Fitting a nanobody to a Suppressor of fused domain protein

This site, on a Suppressor of fused domain protein from an unclassified Hymenobacter, mixes aromatic and aliphatic side chains with charges of both signs. A binder must cover the greasy parts without leaving nearby polar groups stranded. Here a 117-residue nanobody makes the attempt. All structures and binding outcomes are computer predictions, not measurements.

Target sequence: MAVSSDNKVIAKTLATAFGVKPTVAKYWDDAHEASIDLLKCANPVEVDAVSYGTIGLSDHPLLQDGQEFPVRIELVGAAYARFADFPNILSSAALYIQRTGWFCAPGAVLRNAVEAYAPDGPLKHLLFTAPMLWQDNLVTLSFETKKVAWLMAVPISEAEKAYKDQHGADALEDLFEEHQIDVLSLTRASVV

Starting nanobody: QVQLQESGGGLVQPGGSLRLSCAASGSIISDNTVGWYRQAPGKQREPVAISFFDGNTNYAEPVKGRFTISRDNAQNKVYLQMNSLKPEDTAVYYCWLVRPPIASDSWGQGTQVTVSS

Predicted starting complex, target first:
């Protein structure tokens, strides 16, 4: 499948925001019926953190109450290189959204997205937030037929999900900032 | 190893009602997104009703207000109540389950619904 002009702009925006020469790989669902491209940026000399972004999730609309929502999304995330399954976690979340049309917006939680790849670890789910690691470099893009916004996938624990359910996503994000969590670690301690 | 078994299809007159049932095994429906798709002859399989893991639901526009998806978590079953049936609702209806993350769709074998005078 040829890469669209929109997806070329998305890839360039990601590469610019991540600041390191990218590579792109295709990730498939289990049936090999659907795929999503992930752009990856890693420092080859000091392999510490790797940034990932989806390319092509925004080819699919989000559905709110059965109606097409006018803004589409791409996902971003980051993890230390030792967490080799993080790109699988991110691509699986993207493929879930693509397949179901689930209305993924800031504050949404995708259950068990981390647990599926790291069942023995402390973090189980993905919380979707504004892309705070990249600040103003990942602004909403306007194309002829769509607008594309970015959401960061943040691994969270069961207790953090429960806290978010009780107190709201803003309250949980305040705790993350207060405790200065290591957002790149899939083995970080829960803040609650 | 999720298995889905539909029942409740049949022949019904326009304006009538049917309740489809889907029994699930090998996975707990309360943790998953579940739904119903349908496929009419010569058409692509299309979503009818989806009950997401987070409690939200989506209905296809042609069935909104007439069909209701529901769950019985204790019996691990999903239902589709179909009211005010129309000839254009004639299709094979499939139960569908997706475990987050999505890489693993599960489908039932389908049950025929025929709406004809």
């Amino acid at each position: 499948m040829a890469v669209s002009s929109d997806n070329k702009v998305i890839a360039k925006t990601l590469a610019t925001a991540f600041g390191v020469k990218p590579t792109v790989a295709k990730y498939w669902d289990d049936a090999h019926e659907a795929s999503i491209d992930l752009l990856k940026c890693a420092n080859p000399v000091e392999v510490d953190a790797v940034s990932y972004g989806t390319i092509g999730l925004s080819d699919h609309p989000l559905l709110q109450d059965g109606q097409e929502f006018p803004v589409r999304i791409e996902l971003v995330g980051a993890a230390y290189a030792r967490f080799a399954d993080f790109p699988n976690i991110l691509s699986s979340a993207a493929l879930y959204i693509q397949r179901t049309g689930w209305f993924c917006a800031p504050g949404a939680v995708l259950r068990n997205a981390v647990e599926a790849y790291a069942p023995d670890g402390p973090l189980k789910h993905l919380l979707f937030t504004a892309p705070m690691l990249w600040q103003d470099n990942l602004v909403t893009l306007s194309f002829e037929t769509k607008k594309v916004a970015w959401l960061m996938a943040v691994p969270i624990s069961e207790a953090e999900k429960a806290y978010k359910d009780q107190h709201g996503a803003d309250a949980l994000e305040d705790l993350f900032e207060e405790h200065q969590i290591d957002v790149l670690s899939l083995t970080r301690a829960s803040v609650v | 190893q999720v298995q889905l078994q539909e029942s409740g299809g049949g022949l019904v007159q326009p304006g009538g009602s049917l309740r489809l049932s889907c029994a699930a095994s090998g996975s707990i429906i309360s943790d998953n997104t579940v739904g119903w798709y349908r496929q009419a002859p010569g058409k692509q399989r299309e979503p009818v009703a989806i009950s997401f893991f987070d409690g939200n639901t989506n209905y296809a526009e042609p069935v909104k207000g007439r069909f209701t998806i529901s769950r019985d978590n204790a019996q691990n079953k999903v239902y589709l109540q179909m009211n005010s049936l129309k000839p254009e609702d004639t299709a094979v209806y499939y139960c569908w389950l997706v475990r987050p993350p999505i890489a693993s769709d599960s489908w039932g074998q389908g049950t025929q619904v025929t709406v004809s005078s």

Numbering is sequential along each chain, without an antibody scheme. Each variant makes two replacements in the parent sequence, the best binder so far.

1. In the binder, CDR2 Asp54 hydrogen-bonds to target Trp102, and CDR3 Asp105 forms a salt bridge with target Arg99. Are Asp54→Lys and Asp105→Gly together enhancing, neutral or detrimental? Prediction: Strongly detrimental. No reliable binding arrangement emerges. Both carboxylates are gone, probably leaving their target partners unsatisfied.

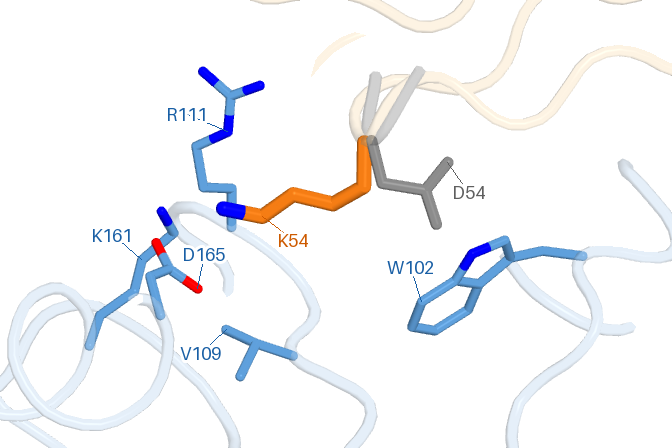
Asp54→Lys overlaid on the parent's pose near target Trp102, Val109 and Arg111, with the old side chain gray, the new one orange and target residues blue. The close-ups each come from a single predicted structure, whose polar contacts are dashed; the text follows the consensus of the predictions, so the two can differ.

2. Binder Phe53, in CDR2, lies against target Tyr96, Trp102, Leu110 and Arg111, while CDR3 Ser104 grazes target Asp30. Does the variant with Phe53→Gly and Ser104→Arg enhance binding? Prediction: No, it reduces binding sharply. The model cannot place this binder with confidence. Removing a ring that touches four residues is the likelier cause.

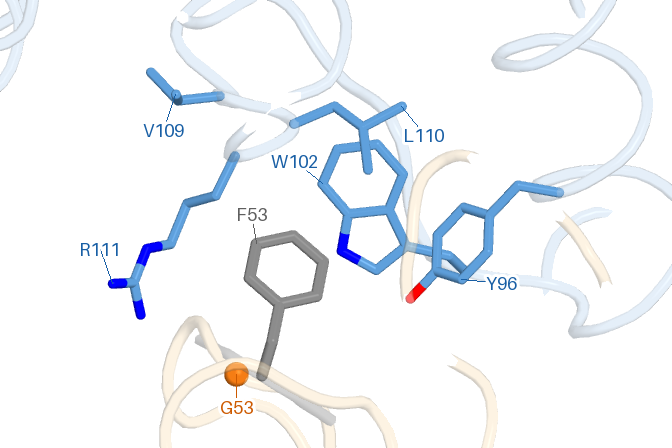
Phe53→Gly near target Tyr96, Trp102, Leu110 and Arg111.

3. Phe53→Met changes the same ring, and Pro101→Phe changes a CDR3 residue resting on target Ala116. Is this an improvement or a regression? Prediction: A regression. Phe101 keeps that contact and adds a backbone hydrogen bond to target Tyr117, but Met53 packs only against Arg111. A flexible chain seems a poor substitute for the flat ring.

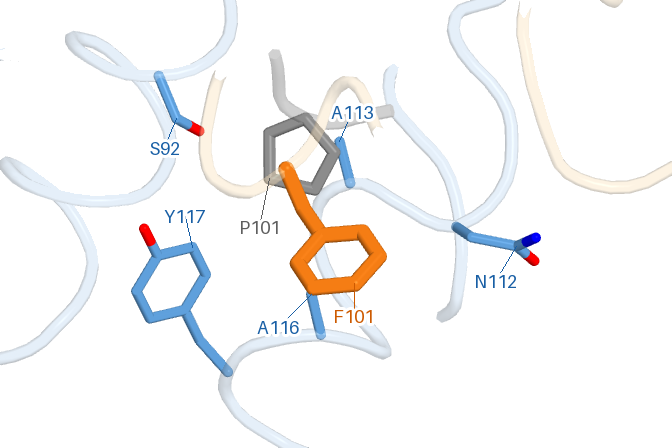
Pro101→Phe near target Asn112, Ala116 and Tyr117.

4. In CDR3, binder Ile102 brushes target Ser92 and Tyr96, and Asp105 pairs with target Arg99. How should Ile102→Leu with Asp105→Thr be classified? Prediction: Strongly detrimental. The complex has no dependable pose. Leucine is a mild change at a marginal contact, so suspicion falls on the lost negative charge.

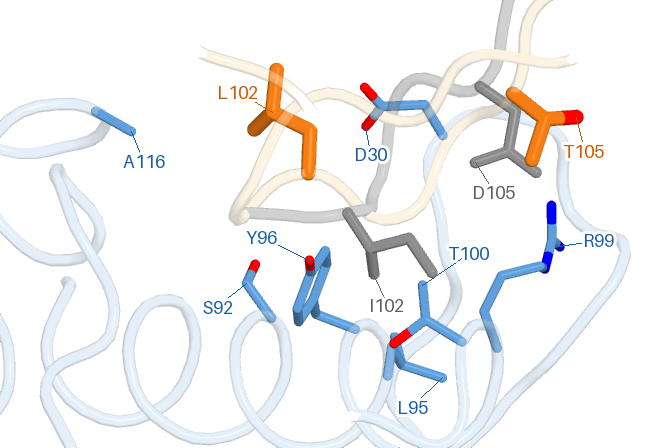
Ile102→Leu and Asp105→Thr near target Ser92, Tyr96 and Arg99.

5. Phe53→Asp puts a charge where the ring meets target Arg111 and its hydrophobic neighbours, while Asp105→Met removes the charge facing target Arg99. Does binding strengthen? Prediction: No, it weakens greatly. Asp53 forms a salt bridge with Arg111 but gives up the ring's other three partners, and Met105 merely leans on Arg99. The new ion pair apparently cannot cover these losses.

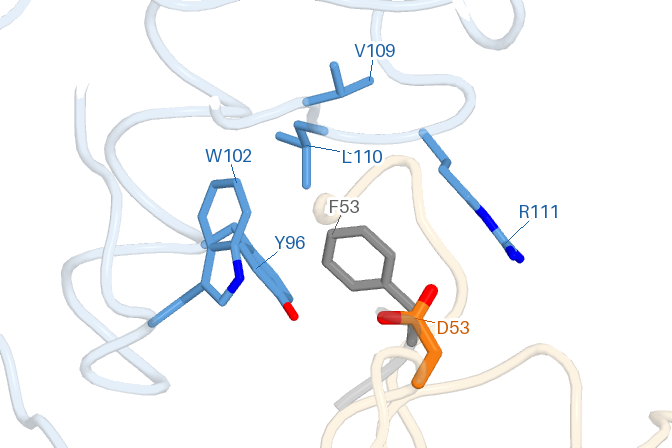
Phe53→Asp near target Tyr96, Trp102, Leu110 and Arg111.

6. In CDR3, binder Pro101 rests on target Ala116, and Ser104 scarcely reaches target Asp30. Do Pro101→Ala and Ser104→Lys make an improvement or a regression? Prediction: A large improvement, and this becomes the parent sequence. Lys104 forms a salt bridge with Asp30, and Ala101 meets target Asn112. Binder Ser30, Thr33 and Ile102 gain contacts with target Arg111, Tyr96 and Tyr117, respectively. The charge pair and a loop freed from proline may both help.

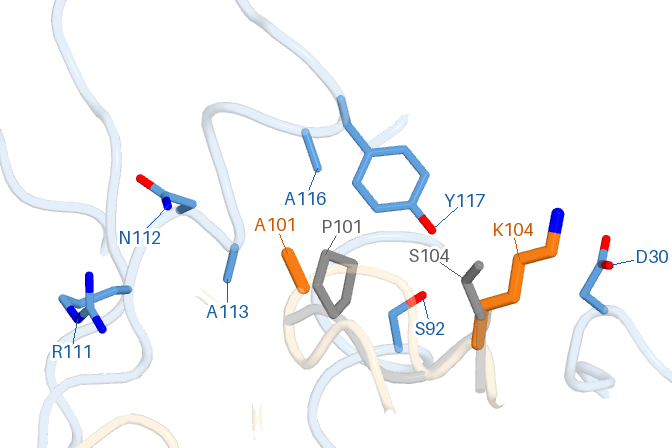
Pro101→Ala and Ser104→Lys near target Asp30, Asn112 and Ala116.

7. Binder Phe52, in CDR2, contacts target Thr100 and Trp102, and CDR3 Val98 contacts target Tyr96. Are Phe52→Tyr and Val98→Ile enhancing, neutral or detrimental? Prediction: Enhancing, and both pass into the parent sequence. Tyr52 keeps the ring's contacts, adds target Gly101 and hydrogen-bonds to the Thr100 backbone. Ile98 spans target Tyr96, Arg99 and Thr100. Each small addition plausibly extends an existing fit.

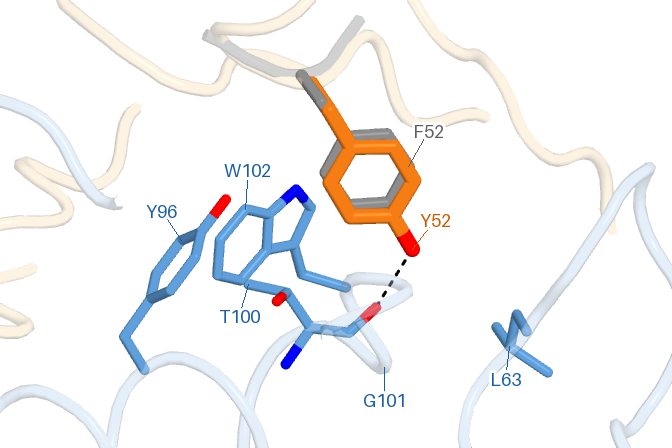
Phe52→Tyr near target Thr100, Gly101 and Trp102.

8. Binder Phe53 still touches its four partners, and Lys104 now pairs with target Asp30. Do Phe53→Leu and Lys104→Pro enhance binding? Prediction: No, they reduce it substantially. Leu53 retains only target Arg111, and Pro104 hardly reaches Asp30. Binder Tyr37, in the framework, also loses a hydrogen bond to target Arg99. Lost ring coverage and lost charge could each contribute.

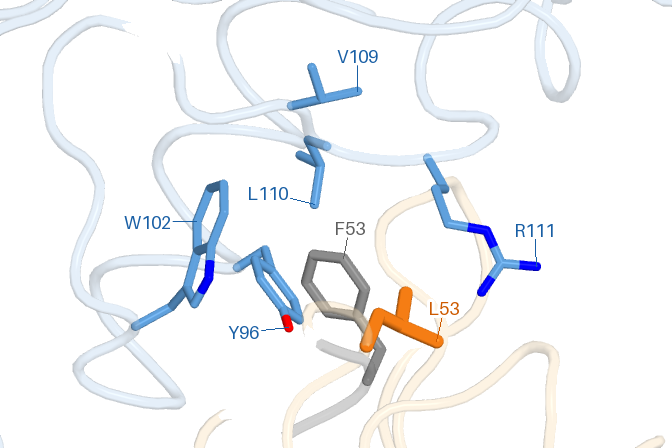
Phe53→Leu near target Tyr96, Trp102, Leu110 and Arg111.

9. Phe53→Trp enlarges the ring on that hydrophobic patch, and Lys104→Asn puts a neutral amide opposite target Asp30. Is this a step forward or back? Prediction: A long step back. Trp53 touches target Val109, Leu110 and Arg111 but leaves Tyr96 and Trp102, suggesting that the larger ring sits differently. Asn104 offers Asp30 a hydrogen bond, probably worth less than the salt bridge.

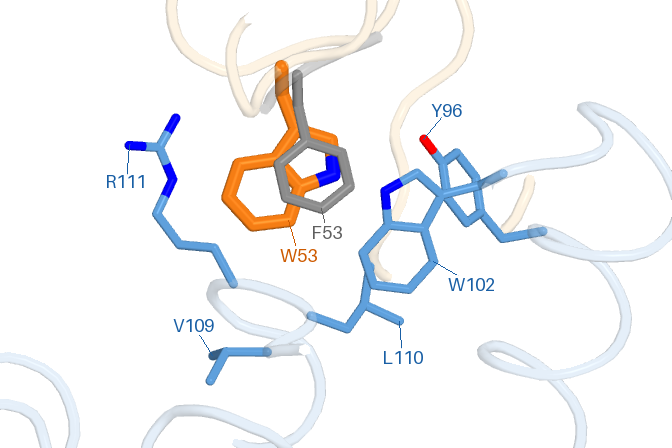
Phe53→Trp near target Tyr96, Trp102, Val109, Leu110 and Arg111.

10. Binder Thr57, in CDR2, has no lasting contact, and Ile102 lies against target Tyr117. What is the effect of Thr57→Leu with Ile102→Thr? Prediction: Roughly neutral, so the parent sequence stays. Leu57 also finds no steady partner, and Thr102 skims target Ser92, Ala116 and Tyr117. Both positions seem peripheral.

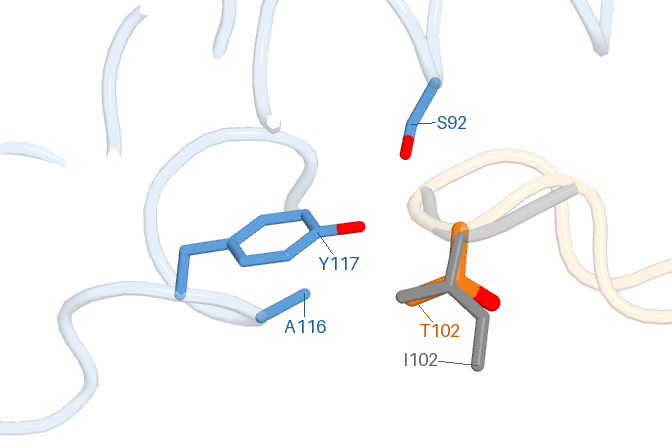
Ile102→Thr near target Ser92, Ala116 and Tyr117.

11. Binder Tyr52 hydrogen-bonds to the backbone of target Thr100, and Asp54 to target Trp102. Do Tyr52→Trp and Asp54→Tyr tighten binding? Prediction: No, they loosen it considerably. Both new rings touch Trp102, but both hydrogen bonds vanish, as does one from binder Asn58 to the backbone of target Gly66. Aromatic bulk apparently cannot replace well-placed polar groups.

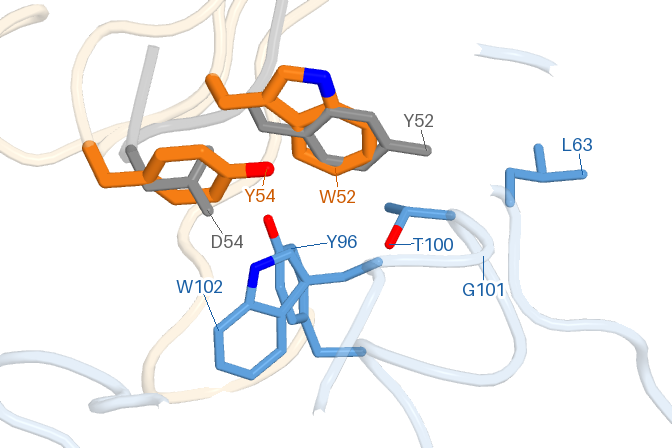
Tyr52→Trp and Asp54→Tyr near target Thr100, Gly101 and Trp102.

12. Binder Asn58, in CDR2, touches target Leu63 and hydrogen-bonds to the Gly66 backbone, while Ile98 covers target Tyr96, Arg99 and Thr100. Are Asn58→Val and Ile98→Ala an improvement or a regression? Prediction: A large regression. Val58 keeps the packing without the hydrogen bond, and Ala98 only grazes Tyr96. Binder Lys104 loses its salt bridge too, so the smaller side chain may let CDR3 shift.

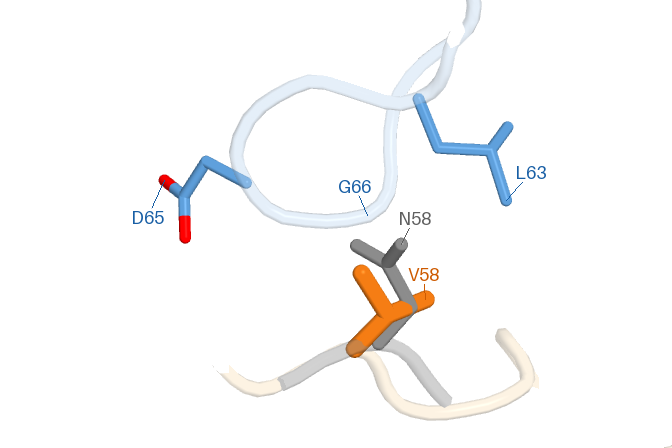
Asn58→Val near target Leu63, Asp65 and Gly66.

13. Binder Asp31, in CDR1, forms a salt bridge with target Arg111, and CDR3 Ala103 sits against target Leu95 and Tyr96. Are Asp31→Lys and Ala103→Leu enhancing, neutral or detrimental? Prediction: Strongly detrimental. Lys31 has little contact with the like-charged Arg111. Leu103 adds target Ser92, yet binder Thr33, Tyr37 and Trp96 lose contacts with that helix. Charge reversal, crowding or both may be responsible.

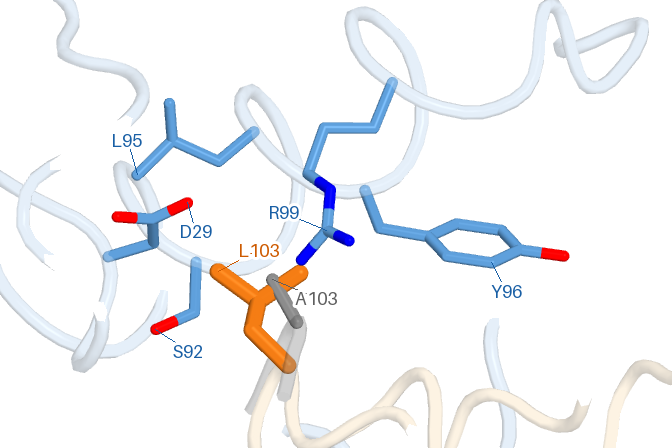
Ala103→Leu near target Ser92, Leu95 and Tyr96.

14. Binder Tyr52 covers target Thr100, Gly101 and Trp102, and CDR3 Pro100 rests on target Tyr96. Do Tyr52→Asp and Pro100→Ile enhance binding? Prediction: No, binding falls steeply. Ile100 keeps Tyr96 and adds target Leu110, but Asp52 makes only glancing contacts. It is probably too short and polar to supply tyrosine's packing and hydrogen bond.

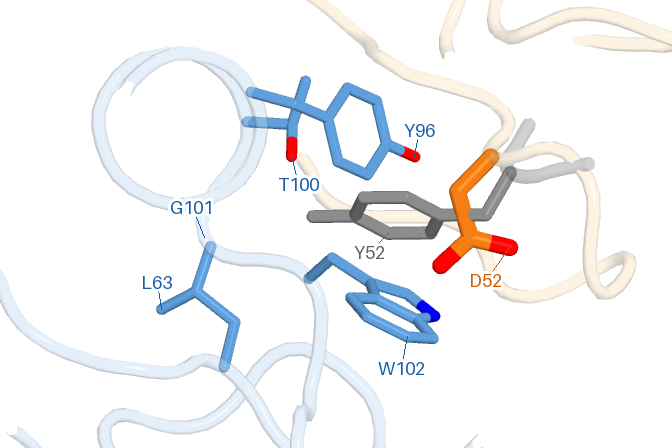
Tyr52→Asp near target Tyr96, Thr100, Gly101 and Trp102.

15. Phe53→Tyr adds a hydroxyl to the ring beside target Leu110 and Arg111, and Asp105→Lys reverses the charge paired with target Arg99. Is this an improvement or a regression? Prediction: A large regression. Tyr53 keeps all four partners and hydrogen-bonds to the backbone of target Val109 and Arg111. Lys105, however, brings positive charge close to Arg99, which loses its contacts with binder Tyr37 and Trp96. Repulsion is the likelier cause, leaving the merit of Tyr53 unresolved.

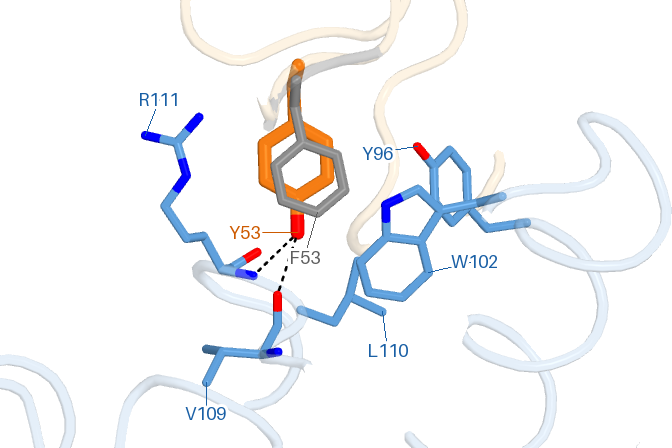
Phe53→Tyr near target Val109, Leu110 and Arg111.

The best design overall is variant 7, which carries Phe52→Tyr, Val98→Ile, Pro101→Ala and Ser104→Lys and is predicted to bind far better than the starting nanobody.

Final sequence: QVQLQESGGGLVQPGGSLRLSCAASGSIISDNTVGWYRQAPGKQREPVAISYFDGNTNYAEPVKGRFTISRDNAQNKVYLQMNSLKPEDTAVYYCWLIRPAIAKDSWGQGTQVTVSS

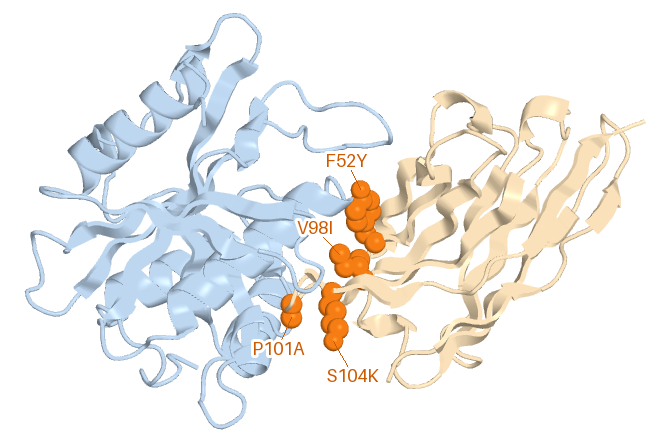
The final complex, with the target pale blue, the binder pale orange and the replaced side chains as orange spheres.

Because replacements always come in pairs, each position's role is an inference. The predictions favor a hydrophobic centre, with binder Phe53 across target Tyr96, Trp102, Leu110 and Arg111, and binder Ile98 and Trp96 against the helix bearing Arg99 and Thr100. Around it they favor complementary charges: binder Asp31 for target Arg111, Asp105 for Arg99, and Lys104 for Asp30. They also favor hydrogen bonds from binder Tyr52 and Asn58 to the target backbone, and from Asp54 to target Trp102.

In the binder, alanine appears to suit positions 101 and 103, while 57 and 102 look tolerant. The predictions argue against neutralizing or reversing the paired charges, giving up the six-membered rings at 52 and 53, shrinking Ile98, or trading hydrogen bonds for bulk.